A histidine, set in a helix beside a glutamate, marked one side of the binding site on the TnpV protein from Actinomycetes. The rest of this largely helical surface mixed leucines with arginines and other polar residues.

The target sequence was: MNRYGEQAMTHWKEHKPQAFGELENPEEFFTALGEEISTEIETRARELAGQEPDGEGYLQRLQRLNTSRLTAEGEVLRERVLLDVEPDQE

The starting design, a 90-residue minibinder, was: SKKEERKILKKILAVLLEISLAIFLAINQVDFLIKVLDELEKEVPPGSEAAKIIKEAKKLLRKIKKALKEAQKEKSKITKKAKKAKKALR

Folding the sequences together gives this model.
């Protein structure tokens, strides 16, 4: 299970305990979900990074790629994991 | 009033979800920067001044990661308290 699957499982245990308890095989479910999230993050980060600018230096490239990755992670995790909570929480 | 306090606790729980994301992304950022330093380390002679500086930077990043993991635990405790307080005001 990757780190995104582990994060999603921790979130479900804390914020979706009923849905978590209904899973027949949680390890299999979150392993699959984690791989889906990882792939979506990679795709989104590539889109956000765009074309490499002319004359880009080492620091500029590091900052662009890191910013794109951080943005993609936040967007995908918020959409797929953190906004999904059970009503008695709110 | 109990109604207004409960409404504020819902906002606090939303902020705690954002804190959870911030901690998780910070851990991922640390791991990414360690990987960048690992690749740079391959380009310098072992025992060089550059290699020593890279090792010091990675040591700092591991110290930061440890602190971030402790913050995850504290966030979970605070989240449980907020959920309990909100339920008590129902």
């Amino acid at each position: 299970m990757n780190r995104y699957g582990e994060q999603a499982m921790t979130h479900w245990k804390e914020h979706k305990p009923q849905a978590f308890g209904e899973l027949e095989n949680p390890e299999e479910f979150f392993t699959a979900l984690g791989e889906e999230i990882s792939t979506e993050i990679e795709t989104r980060a590539r889109e956000l990074a765009g074309q490499e600018p002319d004359g880009e230096g080492y620091l500029q490239r590091l900052q662009r790629l890191n910013t794109s990755r951080l943005t993609a992670e936040g967007e995908v995790l918020r959409e797929r994991v953190l906004l999904d909570v059970e009503p008695d929480q709110e | 009033s109990k109604k207004e306090e409960r409404k504020i606790l819902k906002k606090i729980l939303a902020v705690l979800l954002e804190i959870s994301l911030a901690i998780f992304l910070a851990i991922n950022q640390v791991d990414f920067l360690i990987k960048v330093l690992d690749e740079l380390e391959k380009e310098v002679p072992p025992g060089s001044e550059a290699a020593k500086i890279i090792k010091e930077a990675k040591k700092l990043l591991r110290k930061i990661k440890k602190a971030l993991k402790e913050a995850q635990k504290e966030k979970s405790k605070i989240t449980k308290k907020a959920k309990k307080a909100k339920k008590a005001l129902r």

The binder's first helix laid Leu21, Phe24, Leu25 and Phe32 along the target's leucines, while its second helix reached target Glu14 and His15. Structures and outcomes alike were computed, and none was confirmed by experiment. Each trial mutated the reference, meaning the best binder up to that point, and was judged against it.

Trial 1 made p.Leu33Phe in the first helix, where the leucine had no lasting contact with the target. The prediction was that the mutation strengthened binding, and this design became the reference. Phe33 rested against target Leu62 and Asn66, so the larger ring probably covered surface that leucine could not reach.

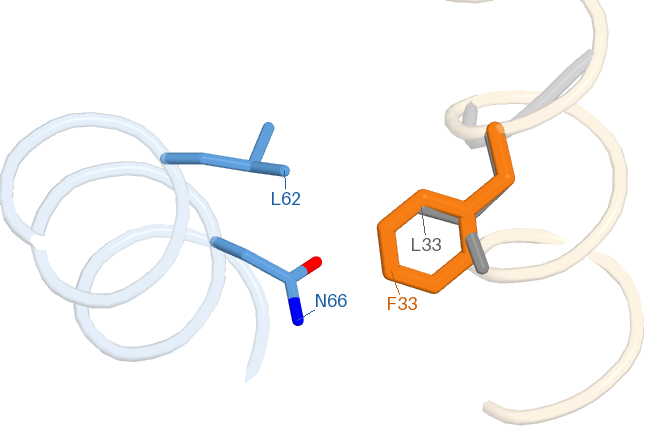
Close-up of p.Leu33Phe, with the old side chain in gray, the new one in orange, and target Leu62 and Asn66 in blue. The close-ups each come from a single predicted structure, whose polar contacts are dashed; only those that persist from model to model count as bonds in the text.

Trial 2 made p.Leu21Val, at a first-helix leucine nestled among target Leu77, Arg78 and Leu82. Predicted binding deteriorated, and the leucine stayed. Valine still met Arg78 and Leu82 but lost Leu77, and binder Phe24 came away from target Arg3, Tyr4 and Leu77. The shorter, branched side chain seemed to underfill this hydrophobic patch, and new polar contacts elsewhere did not compensate.

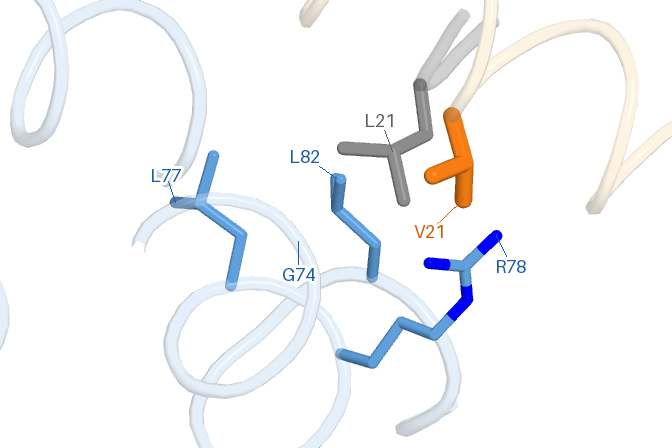
The p.Leu21Val site with target Gly74, Leu77, Arg78 and Leu82.

Trial 3 combined p.Phe32Tyr + p.Phe33Leu. Both first-helix rings had lain against target Leu62 and Asn66, and Phe32 also against target Arg69. With the pair introduced, binding was expected to weaken, so neither was kept. Tyr32 lost Leu62, and Leu33 made no stable contact. Undoing the earlier gain could have explained the decline, leaving the tyrosine's own effect unknown.

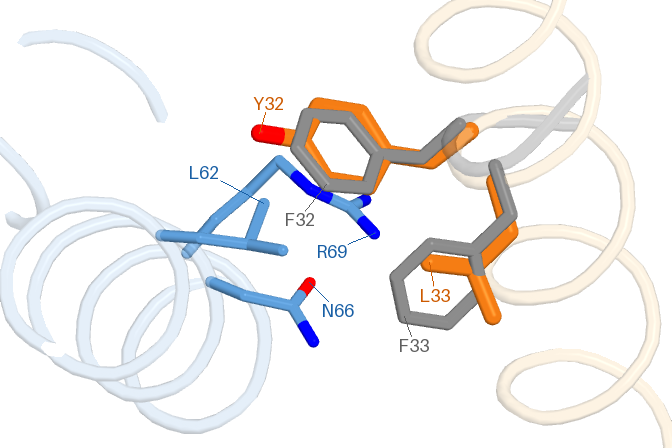
The p.Phe32Tyr + p.Phe33Leu pair with target Leu62, Asn66 and Arg69.

Trial 4 made p.Lys86Arg in the second helix, where the lysine had leaned on target Asp88 and formed a salt bridge with it. This binder was predicted to bind about as avidly as the reference, which stood. Arginine retained the salt bridge, suggesting that either positive side chain served.

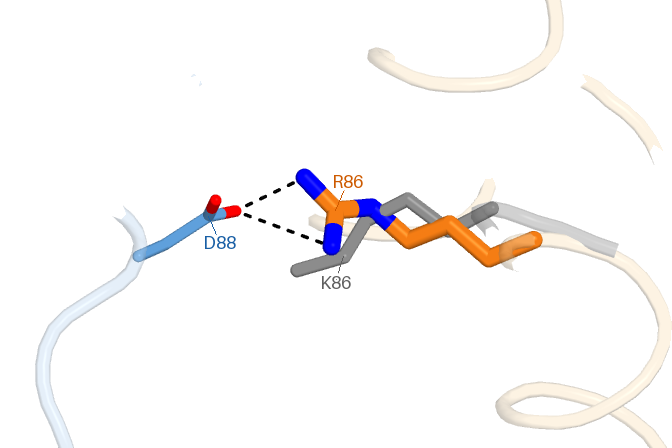
Close-up of p.Lys86Arg beside target Asp88.

Trial 5 combined p.Val36Asn + p.Leu40Tyr + p.Ala85Glu. In the first helix, Val36 had grazed target Tyr58 and Leu62, and Leu40 had grazed Tyr58; second-helix Ala85 had no regular partner. The set was predicted to weaken binding and was dropped. Tyr40 lay against Tyr58 and hydrogen-bonded to it, Asn36 only brushed Leu62, and Glu85 stayed unengaged. These contacts did not explain the loss, though asparagine's low helix propensity may have contributed.

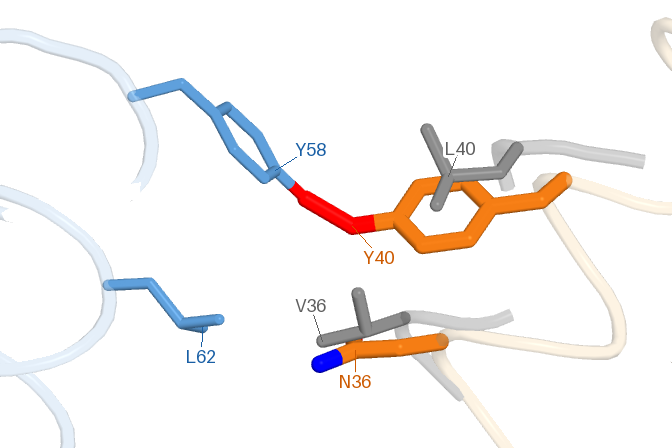
The p.Val36Asn + p.Leu40Tyr mutations with target Tyr58 and Leu62.

Trial 6 made p.Lys75Arg, at a second-helix lysine salt-bridged to target Glu14. Modelled binding improved, and the mutation was carried forward. Arg75 kept the bridge, and binder Gln29 settled against target Leu70. Arginine's broad guanidinium group may have paired with this carboxylate in a better geometry than lysine's amine had.

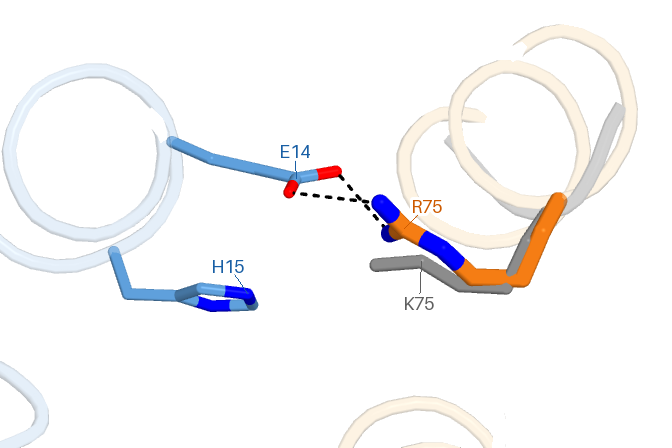
Close-up of p.Lys75Arg with target Glu14 and His15.

Trial 7 brought p.Asn28His + p.Gln29Met + p.Leu40Val into the first helix. Asn28 had hydrogen-bonded to target Arg3 and Glu73, Gln29 had hydrogen-bonded to target Asn66 while touching target Leu70, and Leu40 had skimmed target Tyr58. With these introduced, binding was expected to weaken, and the reference held. His28 kept the bond to Glu73 but not to Arg3, Met29 retained only Leu70, and Val40 remained marginal. Lost hydrogen bonds were a plausible cause, although no mutation was isolated.

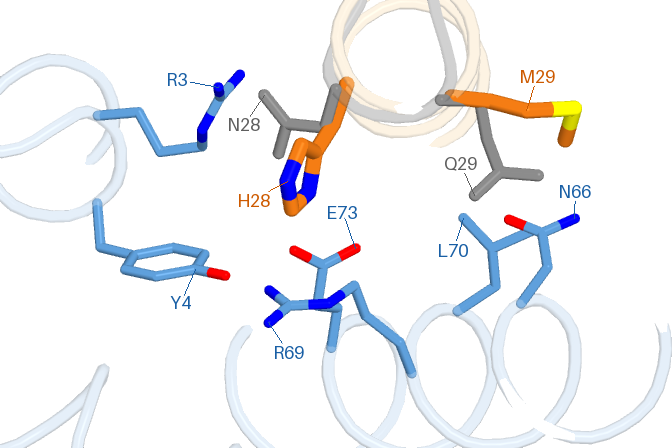
The p.Asn28His + p.Gln29Met mutations among target Arg3, Asn66, Arg69, Leu70 and Glu73.

Trial 8 made p.Lys10Leu, at a first-helix lysine with no persistent target contact in the reference. The variant was predicted to bind about as avidly as before and was not adopted. Leucine found no partner either, so the added hydrophobic surface apparently had nothing to cover.

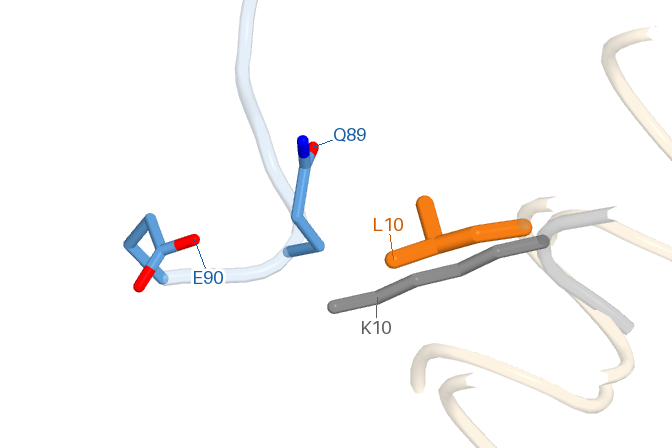
The p.Lys10Leu site with target Gln89 and Glu90.

Trial 9 combined p.Leu17Ala + p.Asp31Met in the first helix. Leu17 had rested on target His15, and Asp31 had lain against target Arg3 in a salt bridge. The prediction was that the pair strengthened binding, and both entered the reference. Ala17 still touched His15, and Met31 lay along Arg3 without the charge pairing. Binder Lys83 lost its hydrogen bond to His15, but binder Leu13 reached that histidine, binder Ser20 hydrogen-bonded to target Gln7, and binder Thr79 met target Glu14. A smaller residue 17 may have let the helices sit closer to the target, though this trial could not divide the credit.

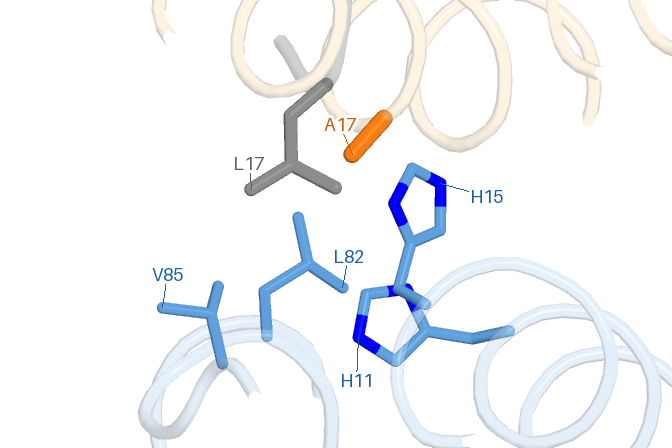
Close-up of p.Leu17Ala with target His11, His15, Leu82 and Val85.

Trial 10 made p.Ala67Glu, at a second-helix position off the interface. Computed binding remained comparable, and the reference kept its alanine. The glutamate was presumably too distant to matter, and a new hydrogen bond from binder Lys83 to the backbone of target Lys13 brought no evident benefit.

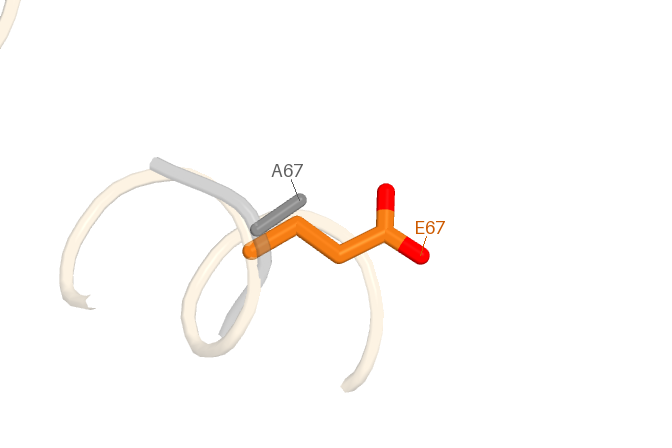
Close-up of p.Ala67Glu, with no target residue near enough to draw.

Trial 11 combined p.Met31Asp + p.Ala67Glu + p.Gln72Asn. Met31 had lain along target Arg3; in the second helix, Ala67 had been clear of the target and Gln72 had just brushed target Gln7. With these introduced, binding was expected to stay about the same, and none was retained. Asp31 restored the salt bridge to Arg3, while Glu67 and Asn72 had no stable partners. Position 31 thus seemed to accept either residue, which pointed to Ala17 as the source of the gain in trial 9.

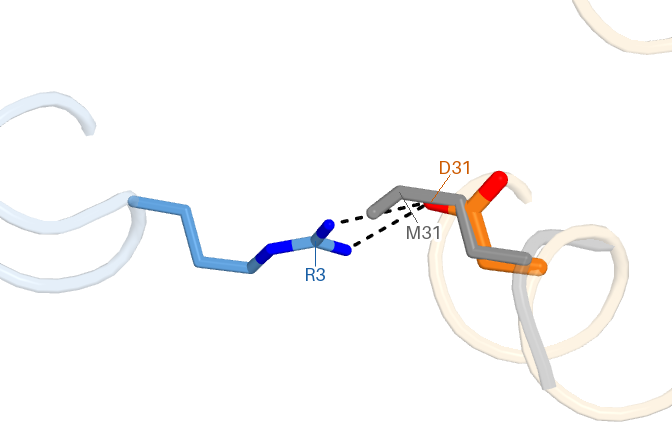
The p.Met31Asp site beside target Arg3.

Trial 12 made p.Ile64Ala, at a second-helix isoleucine that had not engaged the target. The binder was predicted to hold the target about as avidly as the reference, which was left in place. Alanine was also out of reach, probably explaining the indifference, although binder Lys10 now touched target Asp88.

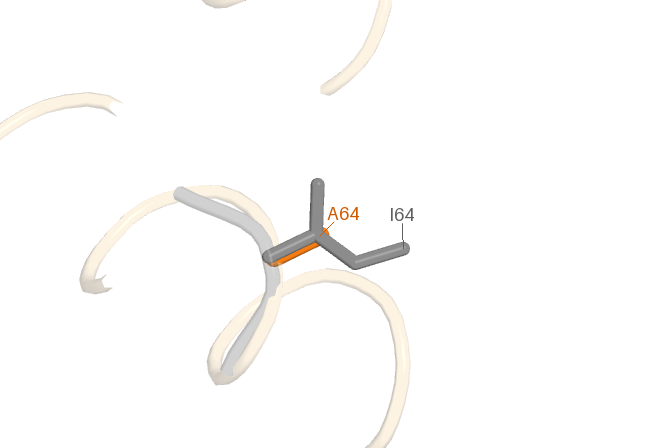
The p.Ile64Ala site, with no target residue close enough to show.

Trial 13 made p.Val15Ile, at a first-helix valine without a lasting target contact. The prediction was that binding stayed essentially unchanged, and valine remained. Isoleucine gained no partner, so its extra carbon apparently added nothing to the interface; binder Lys10 again met target Asp88.

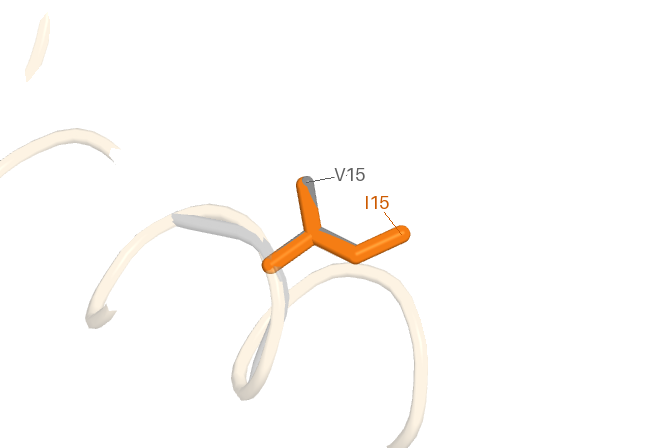
Close-up of p.Val15Ile, with no target residue within drawing range.

Trial 14 combined p.Arg6Asn + p.Ala17Gln + p.Arg90Asn. In the first helix, Arg6 had grazed target Asp88 and Ala17 had touched target His15; Arg90, in the terminal loop, had lain against target Gln89 and hydrogen-bonded to its backbone. Predicted binding deteriorated sharply, and the set was discarded. Asn6 still grazed Asp88, and Asn90 moved to target Glu90. Gln17 left His15 for target His11 and Leu82, hydrogen-bonding to the latter's backbone. Binder Leu13 also lost His15, and binder Thr79 and Lys83 no longer rested on target Glu14. Renewed bulk at position 17 may have undone the close fit, but the other mutations could have shared the blame.

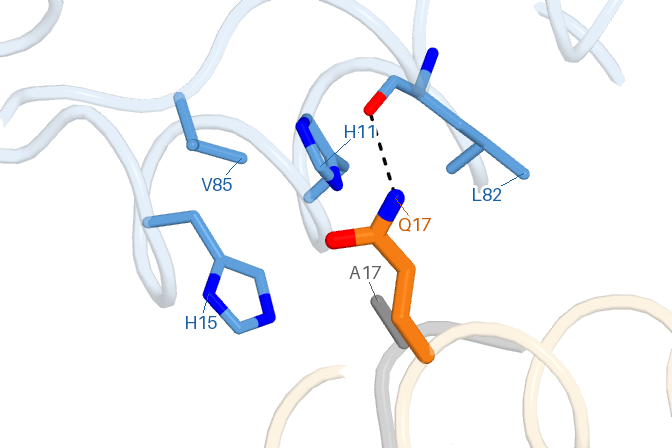
The p.Ala17Gln site with target His11, His15, Leu82 and Val85.

Trial 15 combined p.Val15Ile + p.Ile64Ala + p.Lys83Tyr. Val15 and Ile64 had been off the interface, while second-helix Lys83 had leaned on target Glu14 and hydrogen-bonded to its backbone. With these introduced, binding was expected to improve, and all three were carried forward. Tyr83 lay against target Pro17, binder Thr79 gained target His15, and Ile15 and Ala64 stayed clear. Since those two had each been neutral alone, tyrosine was the likeliest contributor, consistent with the way aromatic rings often stack on proline.

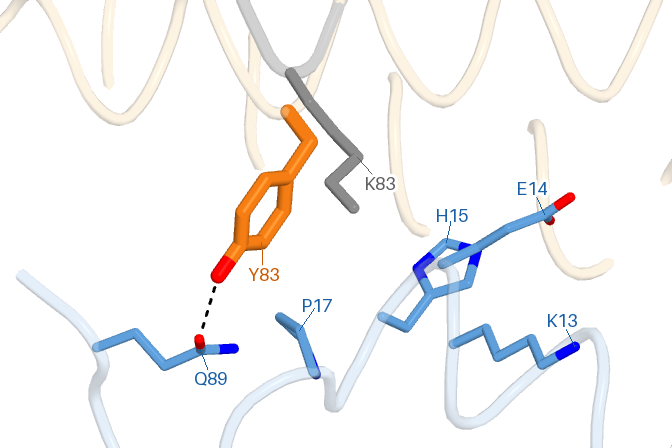
Close-up of p.Lys83Tyr with target Lys13, Glu14, His15, Pro17 and Gln89.

Trial 16 combined p.Glu18Asp + p.Phe32Arg + p.Glu74Ala. In the first helix, Glu18 had formed a salt bridge with target Arg78, and Phe32 had covered target Leu62 and Asn66; second-helix Glu74 had no regular partner. The variant was predicted to bind about as avidly as the reference and was set aside. Asp18 preserved the bridge, and Ala74 stayed unengaged. Arg32 gave up Leu62, lay along target Asn66 and Arg69, and paired with target Glu73, while binder Gln29 lost its bond to Asn66. The new salt bridge may have offset those losses.

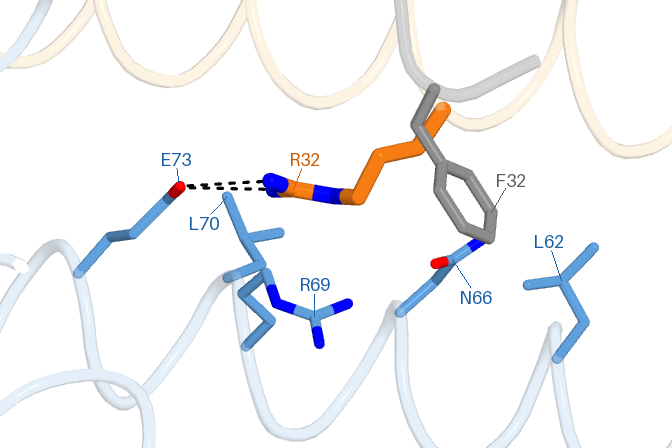
The p.Phe32Arg site among target Leu62, Asn66, Arg69, Leu70 and Glu73.

Trial 17 combined p.Asn28Glu + p.Ser76Phe. First-helix Asn28 had hydrogen-bonded to target Arg3 and Glu73, and second-helix Ser76 to target Glu14. The prediction was that the pair weakened binding, and neither was kept. Glu28 formed salt bridges with target Arg3 and Arg69 but put its negative charge next to Glu73. Phe76 touched Glu14 without a hydrogen bond. Binder Leu13 and Thr79 left target His15, and binder Tyr83 shifted onto it from target Pro17. Charge repulsion, crowding by the new ring, or both could have been responsible.

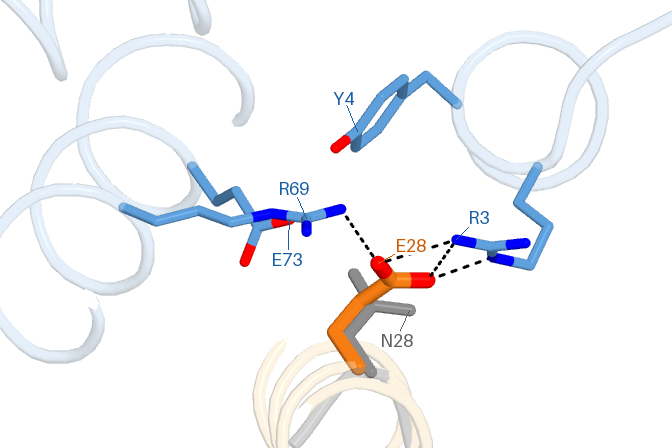
Close-up of p.Asn28Glu with target Arg3, Tyr4, Arg69 and Glu73.

Trial 18 made p.Ala17Leu, at the first-helix alanine resting on target His15. Modelled binding deteriorated, and alanine stayed. Leucine kept His15 and added target His11 and Leu82, yet binder Leu13 and Thr79 lost His15, and binder Tyr83 lost target Pro17. This single mutation supported the inference that a large residue here made its own contacts at the expense of its neighbors' fit.

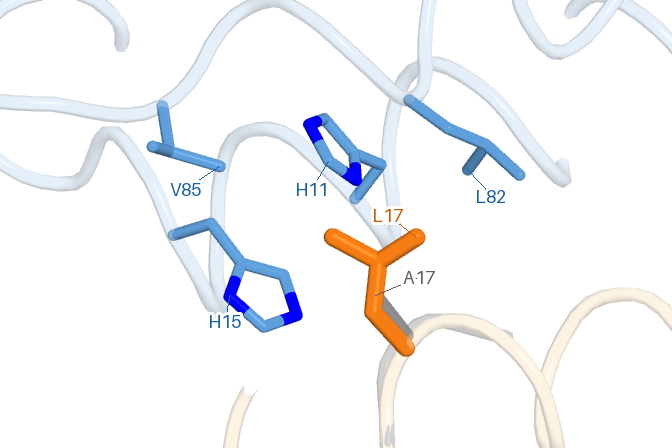
The p.Ala17Leu site with target His11, His15, Leu82 and Val85.

The best design overall came from trial 15 and was predicted to bind far better than the start, with a confidently modelled interface. It carried p.Val15Ile + p.Leu17Ala + p.Asp31Met + p.Leu33Phe + p.Ile64Ala + p.Lys75Arg + p.Lys83Tyr.

Its sequence was: SKKEERKILKKILAILAEISLAIFLAINQVMFFIKVLDELEKEVPPGSEAAKIIKEAKKLLRKAKKALKEAQKERSKITKKAYKAKKALR

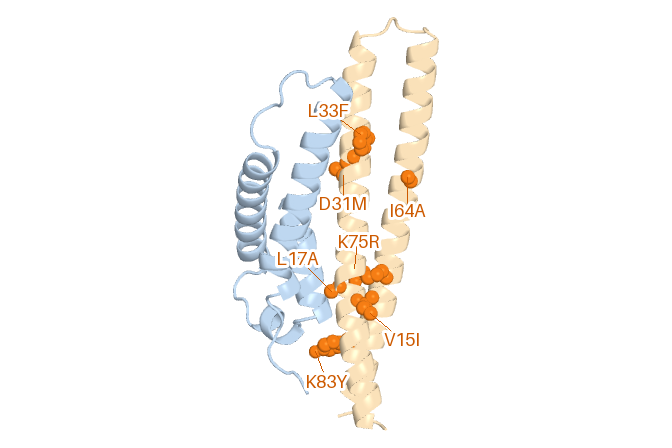
The whole final complex, with the target in pale blue, the binder in pale orange, and side chains that differ from the start as orange spheres.

The predictions favored a first helix with substantial hydrophobic side chains facing the target's leucines: Leu21 on target Leu77 and Leu82, Phe24 on target Tyr4 and Leu77, Leu25 on target Leu70, and Phe32 on target Leu62. Phenylalanine was also preferred at binder position 33, although it was not among the final design's main contacts. Polar binder residues bordered this strip, with Glu18 pairing with target Arg78, Ser20 with target Gln7, Gln29 with target Asn66, and the neutral amide of Asn28 spanning the target's oppositely charged Arg3 and Glu73. Within combined mutations, the binder tolerated aspartate at 18, methionine or aspartate at 31, and arginine at 32.

Around target His15, the predictions favored a small alanine at binder position 17, with binder Leu13 and Thr79 sharing the histidine. On the second helix they favored arginine at 75, alongside Ser76, for target Glu14, and probably an aromatic ring at 83 for target Pro17. They argued against bulk at binder position 17 and a shorter side chain at 21 and, less certainly, against replacing the hydrogen-bonding residues at 28, 29 and 76 or placing an acid beside target Glu73. Single mutations that stayed out of the target's reach left predicted binding about where it had been.